The target is bacterial NADH-quinone oxidoreductase subunit C.

Target sequence: MSVDSDSVIGSIRSQFESSIYKTYSFRDETTLFVKKESFLKFCRSLKQDFKFTYVIDITAVDYLDIRVPRYEMVYLFHRFGDDYDENIRIRIKVELEDSDITIDSITPIWSGANWLEREVLDMFGIEFRGHPDPRRILMPEDYKPHPLRKDFDVRNRQPSKESFEKELKEGFE

Starting minibinder sequence: GREPLYAAYVEFAEIYFRLKQLVVEALGRGELKKTAVNRLAEQMRGEMEEVIERTPPEFAPELRKARDRFVDFFKPVRLQ

Predicted structure:
């Protein structure tokens, strides 16, 4: 446990009380749930005032058939200290409206977010407003589906059990 | 058909995100060593080569370029 970590996170929560609608902590990891409309302003302060200079990862969760709204952005940010136990990691979650699966790009704040945002666009089809190069990065250019969506094309990648059993009965002729 | 090519890309993505999660966890929990990232990058490359070997050989040149691109995306976990 780091006393400095609790103080820094406490200061963030105090400064952004109106922007944070939920806080969750588990095993000394804190998650802040930030309103989408406040997110870019929150991020500017996170880097400039609180010195979270590193984006560890950007991803999303697809909650299809579990809850509404369907998509939630997940950001992991890192602040370096002098020693390991003074490093601070924070998780930020942002719900997206089902009618508008978009969010502001944080590339103006962290240039390292560039490729991470393109991964999310590629895998989920979530658009990042203001990204300088908003195109797929992993899947081929002519591919249309988004492979990490829960309703992704699972039925077409593998033969059904019924089709496989039919082939076994008939043999290979 | 390009279906075997797309299936290989999906397998690449699955390998990439699984191994990336290990790096993300290590970075967030303590020291992330460059040697550990390099080992996982080599594991990624090896697993992706196995996918290529199971894929019709006419797709191998494109898939090897894609593999190298995935491995390059994996390496930059430090601020640049």
């Amino acid at each position: 446990m780091s006393v400095d970590s609790d103080s820094v996170i406490g200061s963030i929560r105090s400064q952004f009380e109106s922007s944070i609608y939920k806080t969750y902590s588990f095993r000394d990891e804190t998650t802040l749930f930030v309103k989408k409309e406040s997110f870019l302003k929150f991020c500017r302060s996170l880097k400039q005032d609180f010195k979270f200079t590193y984006v560890i990862d950007i991803t999303a969760v697809d909650y299809l058939d579990i809850r509404v709204p369907r998509y939630e952005m997940v950001y992991l940010f890192h602040r370096f200290g002098d020693d390991y136990d003074e490093n601070i990691r924070i998780r930020i979650k942002v719900e997206l409206e089902d009618s508008d699966i978009t969010i502001d790009s944080i590339t103006p704040i962290w240039s390292g977010a560039n490729w991470l945002e393109r991964e999310v666009l590629d895998m989920f089809g979530i658009e990042f407003r203001g990204h300088p190069d908003p195109r797929r990065i992993l899947m081929p250019e002519d591919y249309k589906p988004h492979p990490l969506r829960k309703d992704f094309d699972v039925r077409n990648r593998q033969p059904s059990k019924e089709s496989f059993e039919k082939e076994l009965k008939e043999g290979f002729e | 058909g390009r279906e075997p090519l797309y299936a290989a890309y999906v397998e690449f993505a699955e390998i990439y995100f699984r191994l990336k999660q290990l790096v993300v966890e290590a970075l967030g929990r303590g020291e992330l060593k460059k040697t550990a990232v390099n080992r996982l990058a080599e594991q990624m490359r090896g697993e992706m080569e196995e996918v290529i070997e199971r894929t019709p050989p006419e797709f191998a040149p494109e898939l090897r370029k894609a593999r190298d691109r995935f491995v390059d995306f994996f390496k930059p976990v430090r601020l640049q």

All structures and outcomes described here were predicted by computation, and none has been tested experimentally.

## Trial 1: Y16A and F70I

Y16A in the binder's first helix and F70I in its third sent computed binding down, so the starting sequence remained the working design. Tyr16 had hydrogen-bonded to the target's Glu119 and rested against its Leu138, whereas alanine only grazed Leu138. Ile70 still reached that leucine, but the binder shifted, and its Phe17 and Phe73 lost touch with it.

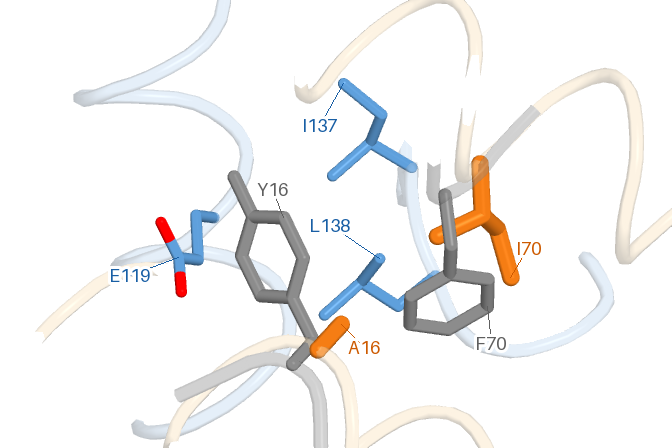
Y16A and F70I, with old side chains in gray, new ones in orange, and target residues Glu119, Ile137 and Leu138 in blue. Each close-up shows one of several predicted models, with close polar atoms joined by dashes; the text counts only contacts that most of the models share.

## Trial 2: Y6I and E31A

With Y6I in the first helix and E31A in a loop, the design ranked far worse and was dropped. Tyr6 had lain against the target's Pro140, Asp142 and Tyr143, hydrogen-bonding to Asp142. Isoleucine, lacking both ring and hydroxyl, reached only Tyr143. The binder's Glu31 had hardly met the target, making Y6I the likelier cause.

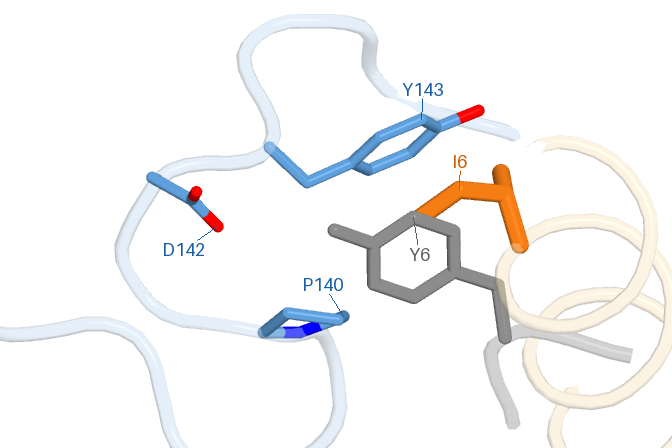
Y6I beside the target's Pro140, Asp142 and Tyr143.

## Trial 3: K20I, F70M, F73L and R78F

This trial combined K20I in the first helix with F70M, F73L and R78F in the third, and it ranked lower. Lys20 had formed salt bridges with the target's Asp57 and Glu119, which uncharged isoleucine could not replace. In the shifted binder, Met70 kept contact with target Leu138, Leu73 lost it, and Phe78 only skimmed the surface. The lost charge pairing was a plausible cause, and none of the mutations was kept.

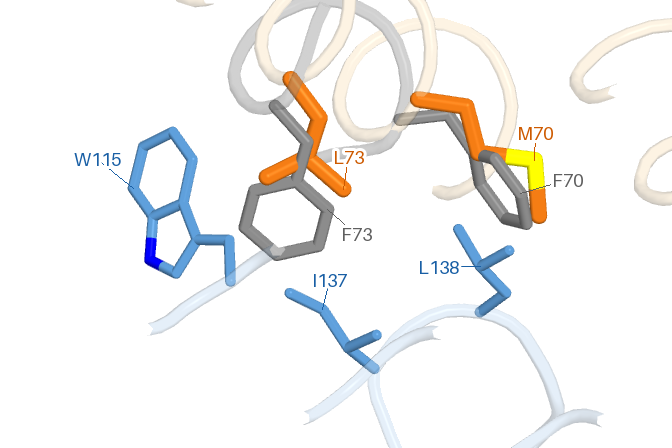
F73L and F70M with target residues Trp115, Ile137 and Leu138.

## Trial 4: R29Q and E31V

R29Q in the first helix and E31V in the following loop left computed binding about the same, and neither was adopted. Glutamine gave up Arg29's salt bridge to the target's Glu29, and Val31 made no lasting contact. That salt bridge apparently contributed little.

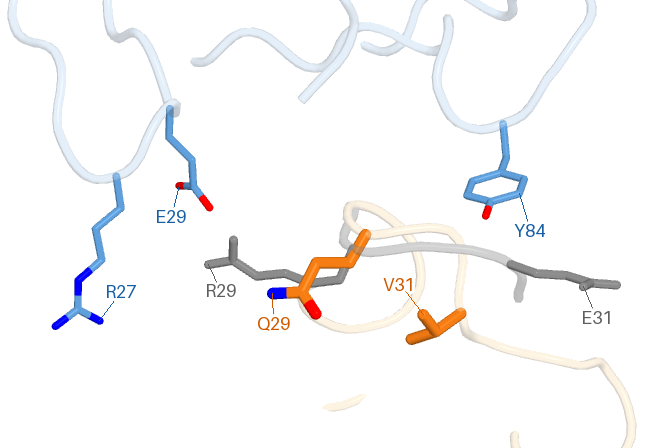
R29Q and E31V with the target's Arg27, Glu29 and Tyr84.

## Trial 5: V24Q and E25Y

The first-helix pair V24Q and E25Y was predicted to bind more weakly and was set aside. Gln24 added a hydrogen bond to target Asp57, while Tyr25 found no steady partner. Elsewhere, the binder lost contacts with the target's Arg157 and Ile56, and its Arg29 came close to the like-charged target Arg27. These costs may have outweighed the new bond.

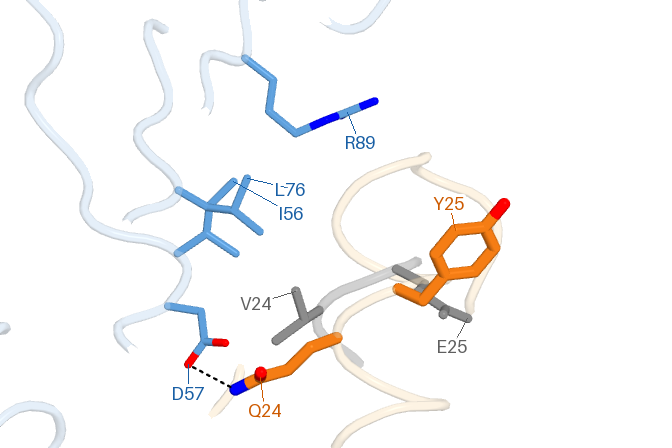
V24Q and E25Y with target residues Ile56, Asp57, Leu76 and Arg89.

## Trial 6: Y9F and L79I

After Y9F in the first helix and L79I in the third, the ranking hardly moved, and the working design stood. Phe9 lay against the target's Met139 and Pro140 as tyrosine had, suggesting that the hydroxyl was dispensable. Ile79 settled against target Tyr54, but the binder's Val77 lost its backbone hydrogen bond to that residue.

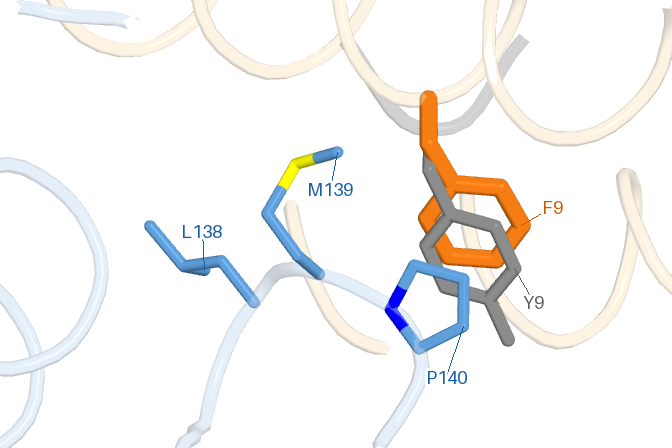
Y9F next to the target's Leu138, Met139 and Pro140.

## Trial 7: Y16N and F70M

Y16N with F70M ranked about level with the working design and was not carried forward. Both new side chains touched target Leu138, although Asn16 lost the hydrogen bond to target Glu119. Other contacts rearranged, with the binder's Lys20 gaining a hydrogen bond to the backbone of target Ile58. Such gains may have compensated, so Tyr16 did not appear irreplaceable.

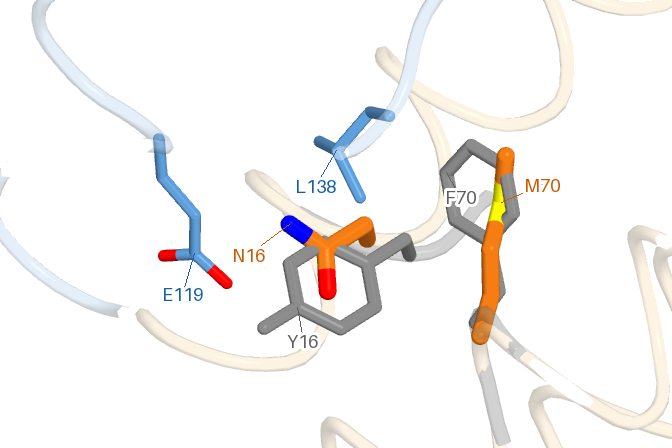
Y16N and F70M beside target residues Glu119 and Leu138.

## Trial 8: Y16H, V24Y, F70V and R78F

When Y16H, V24Y, F70V and R78F were made together, computed binding fell sharply, and the set was discarded. His16 kept the hydrogen bond to target Glu119, Tyr24 gained one to target Asp57, and Phe78 made only glancing contact. Val70 still touched target Leu138, but binder positions 16 and 73 no longer did. Poorer cover of that leucine may have hurt, though the contacts did not explain so large a fall.

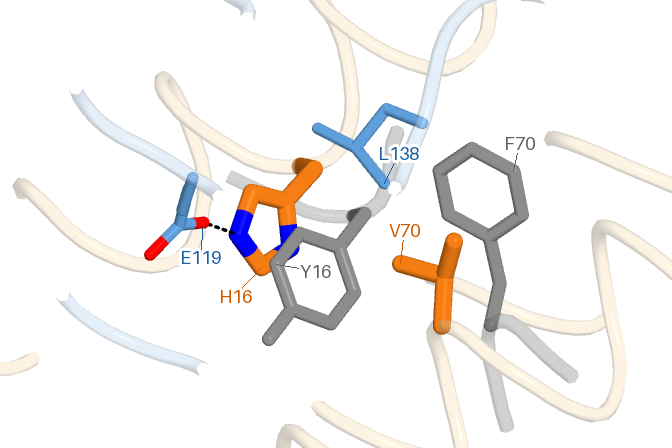
Y16H and F70V with the target's Glu119 and Leu138.

## Trial 9: Y9E and E25W

Y9E and E25W, both in the first helix, ranked far lower and were rejected. The binder could no longer be placed reliably on the target, leaving no new contacts to read. Tyr9 had covered the target's nonpolar Met139 and Pro140, where burying a charged glutamate would probably be costly, though Trp25 could also have contributed.

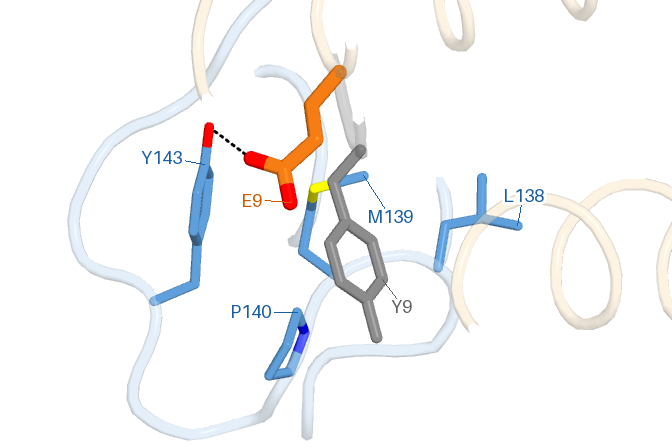
Y9E with target residues Leu138, Met139, Pro140 and Tyr143.

## Trial 10: A13L and F73H

A13L in the first helix and F73H in the third raised computed binding, and both entered the working design. Ala13 had touched only the target's Met123, while leucine also reached its Leu138, Met139, Pro147 and Phe164. His73 kept a ring against target Trp115 and Ile137 and added a hydrogen bond to target Glu119, something a phenylalanine side chain cannot do. Either gain could have offset the salt bridge between binder Glu14 and target Arg157, lost as the binder shifted.

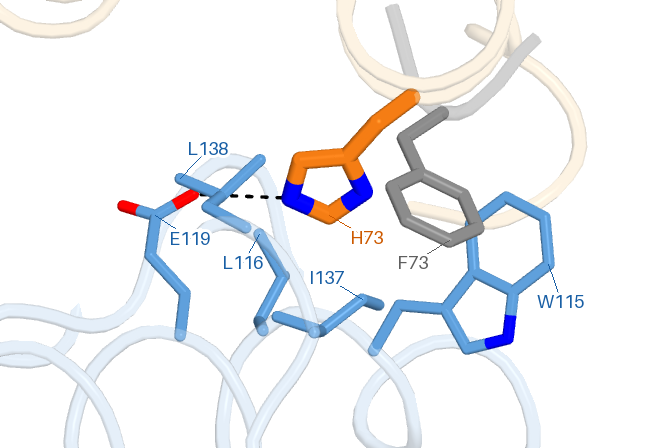
F73H among the target's Trp115, Leu116, Glu119, Ile137 and Leu138.

## Trial 11: V23R and P76F

With V23R in the first helix and P76F in the third, the binder was predicted to bind more tightly and became the working design. Pro76 had only brushed the target's Trp115, whereas phenylalanine packed against it and the nearby Gly112. The binder's Gln80 also gained a hydrogen bond to the backbone of target Val55. Arg23 scarcely reached target Ile56, so the added ring, and perhaps the removal of proline from a helix, seemed the likelier explanation.

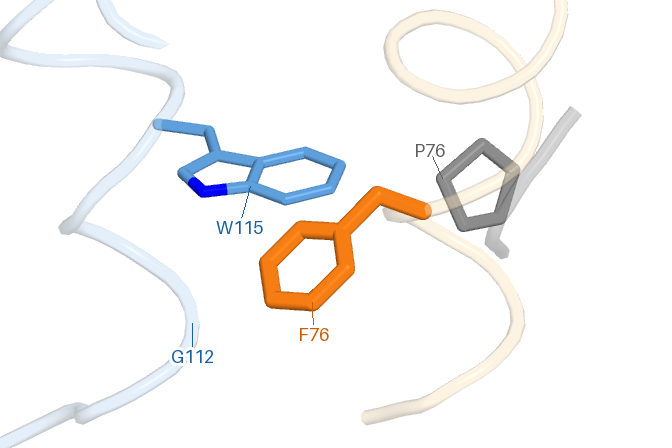
P76F beside target residues Gly112 and Trp115.

## Trial 12: F17D and F70Y

The combination of F17D and F70Y ranked far worse and was not kept. From the first helix, Phe17 had pressed against the target's Glu119, Met123 and Leu148. Aspartate lost nearly all of this and put a negative charge near an acidic residue in otherwise greasy surroundings. That probably did the damage, since Tyr70 kept its contact with target Leu138 and added a hydrogen bond to that residue's backbone.

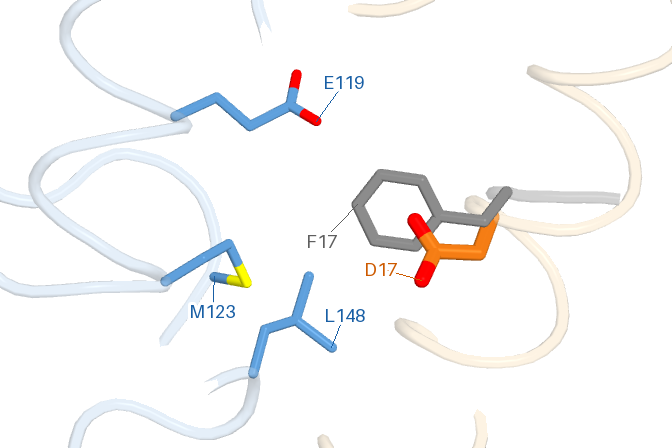
F17D with the target's Glu119, Met123 and Leu148.

## Trial 13: D72R and R78F

D72R and R78F in the third helix made no appreciable difference to computed binding, so the working design was unchanged. Arg72 leaned on target Trp115, but the binder's Phe76 lost target Gly112. A backbone hydrogen bond to target Tyr54 passed from binder Val77 to Phe78. The gains and losses seemed to cancel.

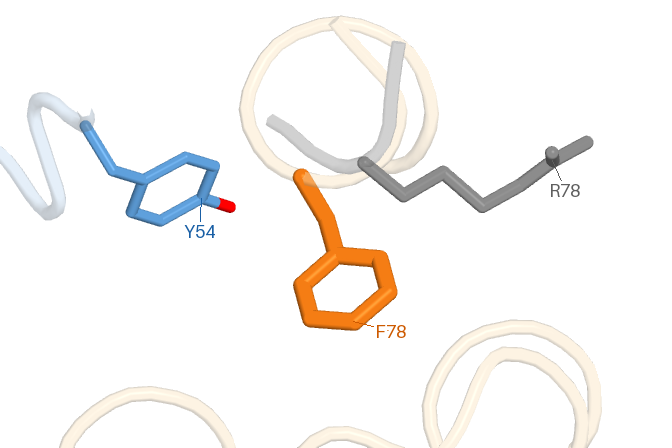
R78F next to the target's Tyr54.

## Trial 14: L32D and E62D

L32D in a loop and E62D in the third helix ranked lower and were left behind. Leu32 had rested on target Tyr54, and Glu62 had lightly touched target Pro140. Neither aspartate held a steady contact, and the binder shifted. Losing the leucine's nonpolar contact was the more plausible cause.

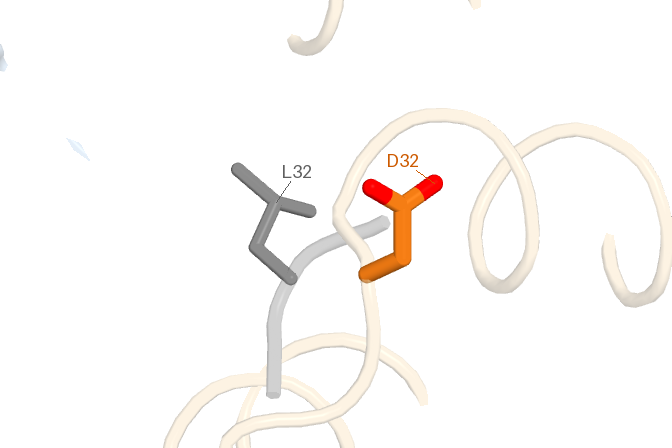
L32D, with the old binder laid onto the new pose and no target residue near enough to draw.

## Trial 15: L13A, A66L, F74Y and R78F

L13A restored the original alanine alongside A66L, F74Y and R78F in the third helix. The result ranked higher and became the working design. The binder shifted, with Ala13 fitting against the target's Met123, Pro147 and Leu148. Leu66 newly reached target Pro140 and Phe78 met target Leu116, while Tyr74 had no steady contact.

The binder's Glu14 gained a salt bridge to target Arg155, as its Arg2 and Tyr6 lost their polar links to target Asp142. No single mutation could be credited, but the smaller residue at 13 may have let the helices settle differently.

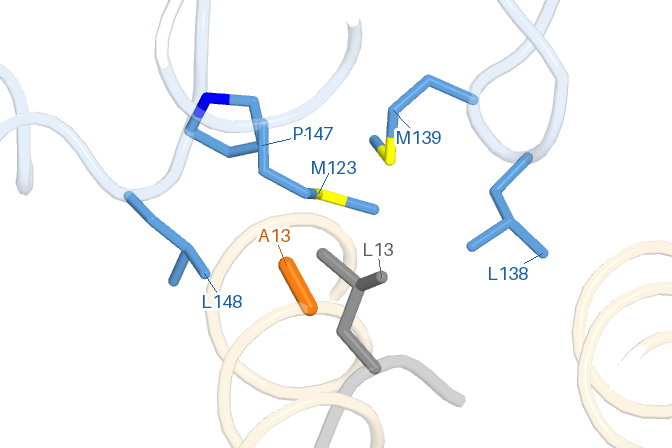
L13A among target residues Met123, Leu138, Met139, Pro147 and Leu148.

## Trial 16: R69W and F76S

The third-helix mutations R69W and F76S drove computed binding steeply down and were dropped. Arg69 had hydrogen-bonded to the backbone of the target's Leu138 and Met139, whereas tryptophan offered only packing against its Ile137 and Leu138. Ser76 lost the contact with target Trp115, and the binder moved. Both losses probably mattered.

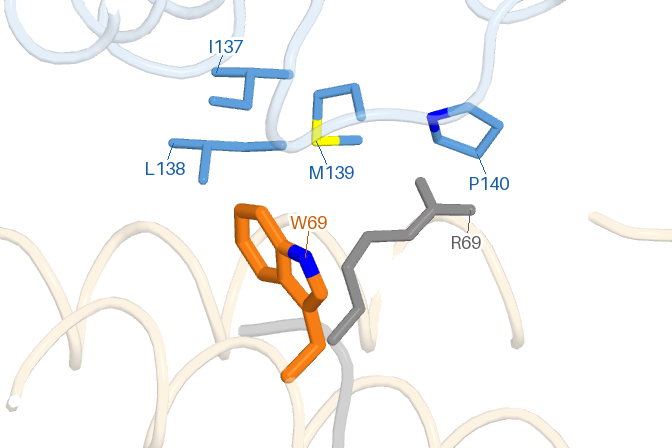
R69W with the target's Ile137, Leu138, Met139 and Pro140.

## Trial 17: Y6L, F17M, R69Y and H73F

A design carrying Y6L, F17M, R69Y and H73F was predicted to bind far more weakly and was not adopted. Phe17 had touched the target's Glu119, Val120, Met123, Phe124 and Leu148, of which methionine retained only Leu148. Phe73 lost the hydrogen bond to target Glu119, and Tyr69 bonded to the target backbone at Ile137 instead of Leu138 and Met139. Leu6 still met target Tyr143, so the other mutations looked more responsible.

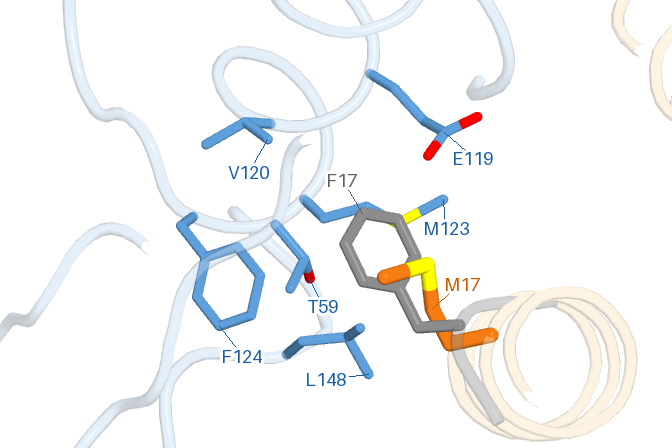
F17M with target residues Thr59, Glu119, Val120, Met123, Phe124 and Leu148.

## What this target wants

The best design came from trial 15 and ranked far higher than the start. It carried V23R, A66L, F73H, F74Y, P76F and R78F.

Final sequence: GREPLYAAYVEFAEIYFRLKQLRVEALGRGELKKTAVNRLAEQMRGEMEEVIERTPPEFAPELRKLRDRFVDHYKFVFLQ

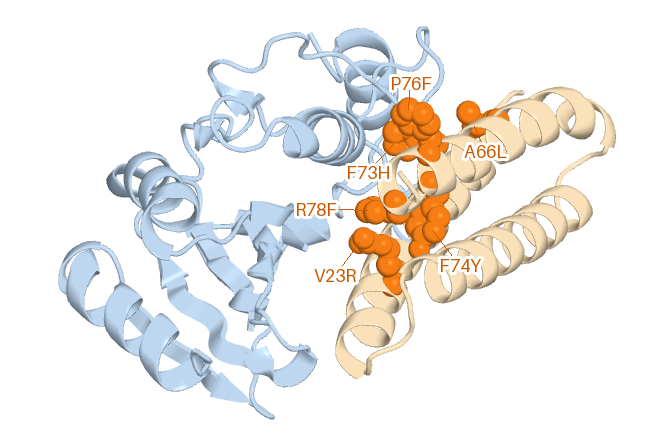
The final complex, with the target in pale blue, the binder in pale orange and side chains that differ from the start as orange spheres.

The predictions favored a binder that covered the target's nonpolar surface with two helices, though mutations always came in groups, so individual roles remain inferences. On the binder's first helix, they favored Phe17 against the patch around target Met123 and Leu148, a ring at position 9 over target Met139 and Pro140, and Tyr6 beside target Tyr143. Both alanine and leucine at 13 appeared in improved designs. On the third helix, they favored nonpolar side chains: Leu66, Phe70, Phe76 and Phe78 met the target's Pro140, Leu138, Trp115 and Leu116, respectively.

The favored polar groups had specific partners. The target's acidic Asp57 and Glu119 paired with the binder's Lys20, and Glu119 also took hydrogen bonds from binder Tyr16 and His73, although asparagine at 16 was tolerated alongside Met70. The binder's Arg23 and Arg69 bonded to the target backbone, and its Glu14 paired with target Arg155.

The predictions argued against acidic residues in place of the binder's Tyr9, Phe17 or Leu32, against giving up the rings at 6, 17 or 76, and against trading Lys20 or Arg69 for hydrophobic or aromatic side chains. An extra hydrogen bond did not rescue designs that also lost much of their nonpolar packing.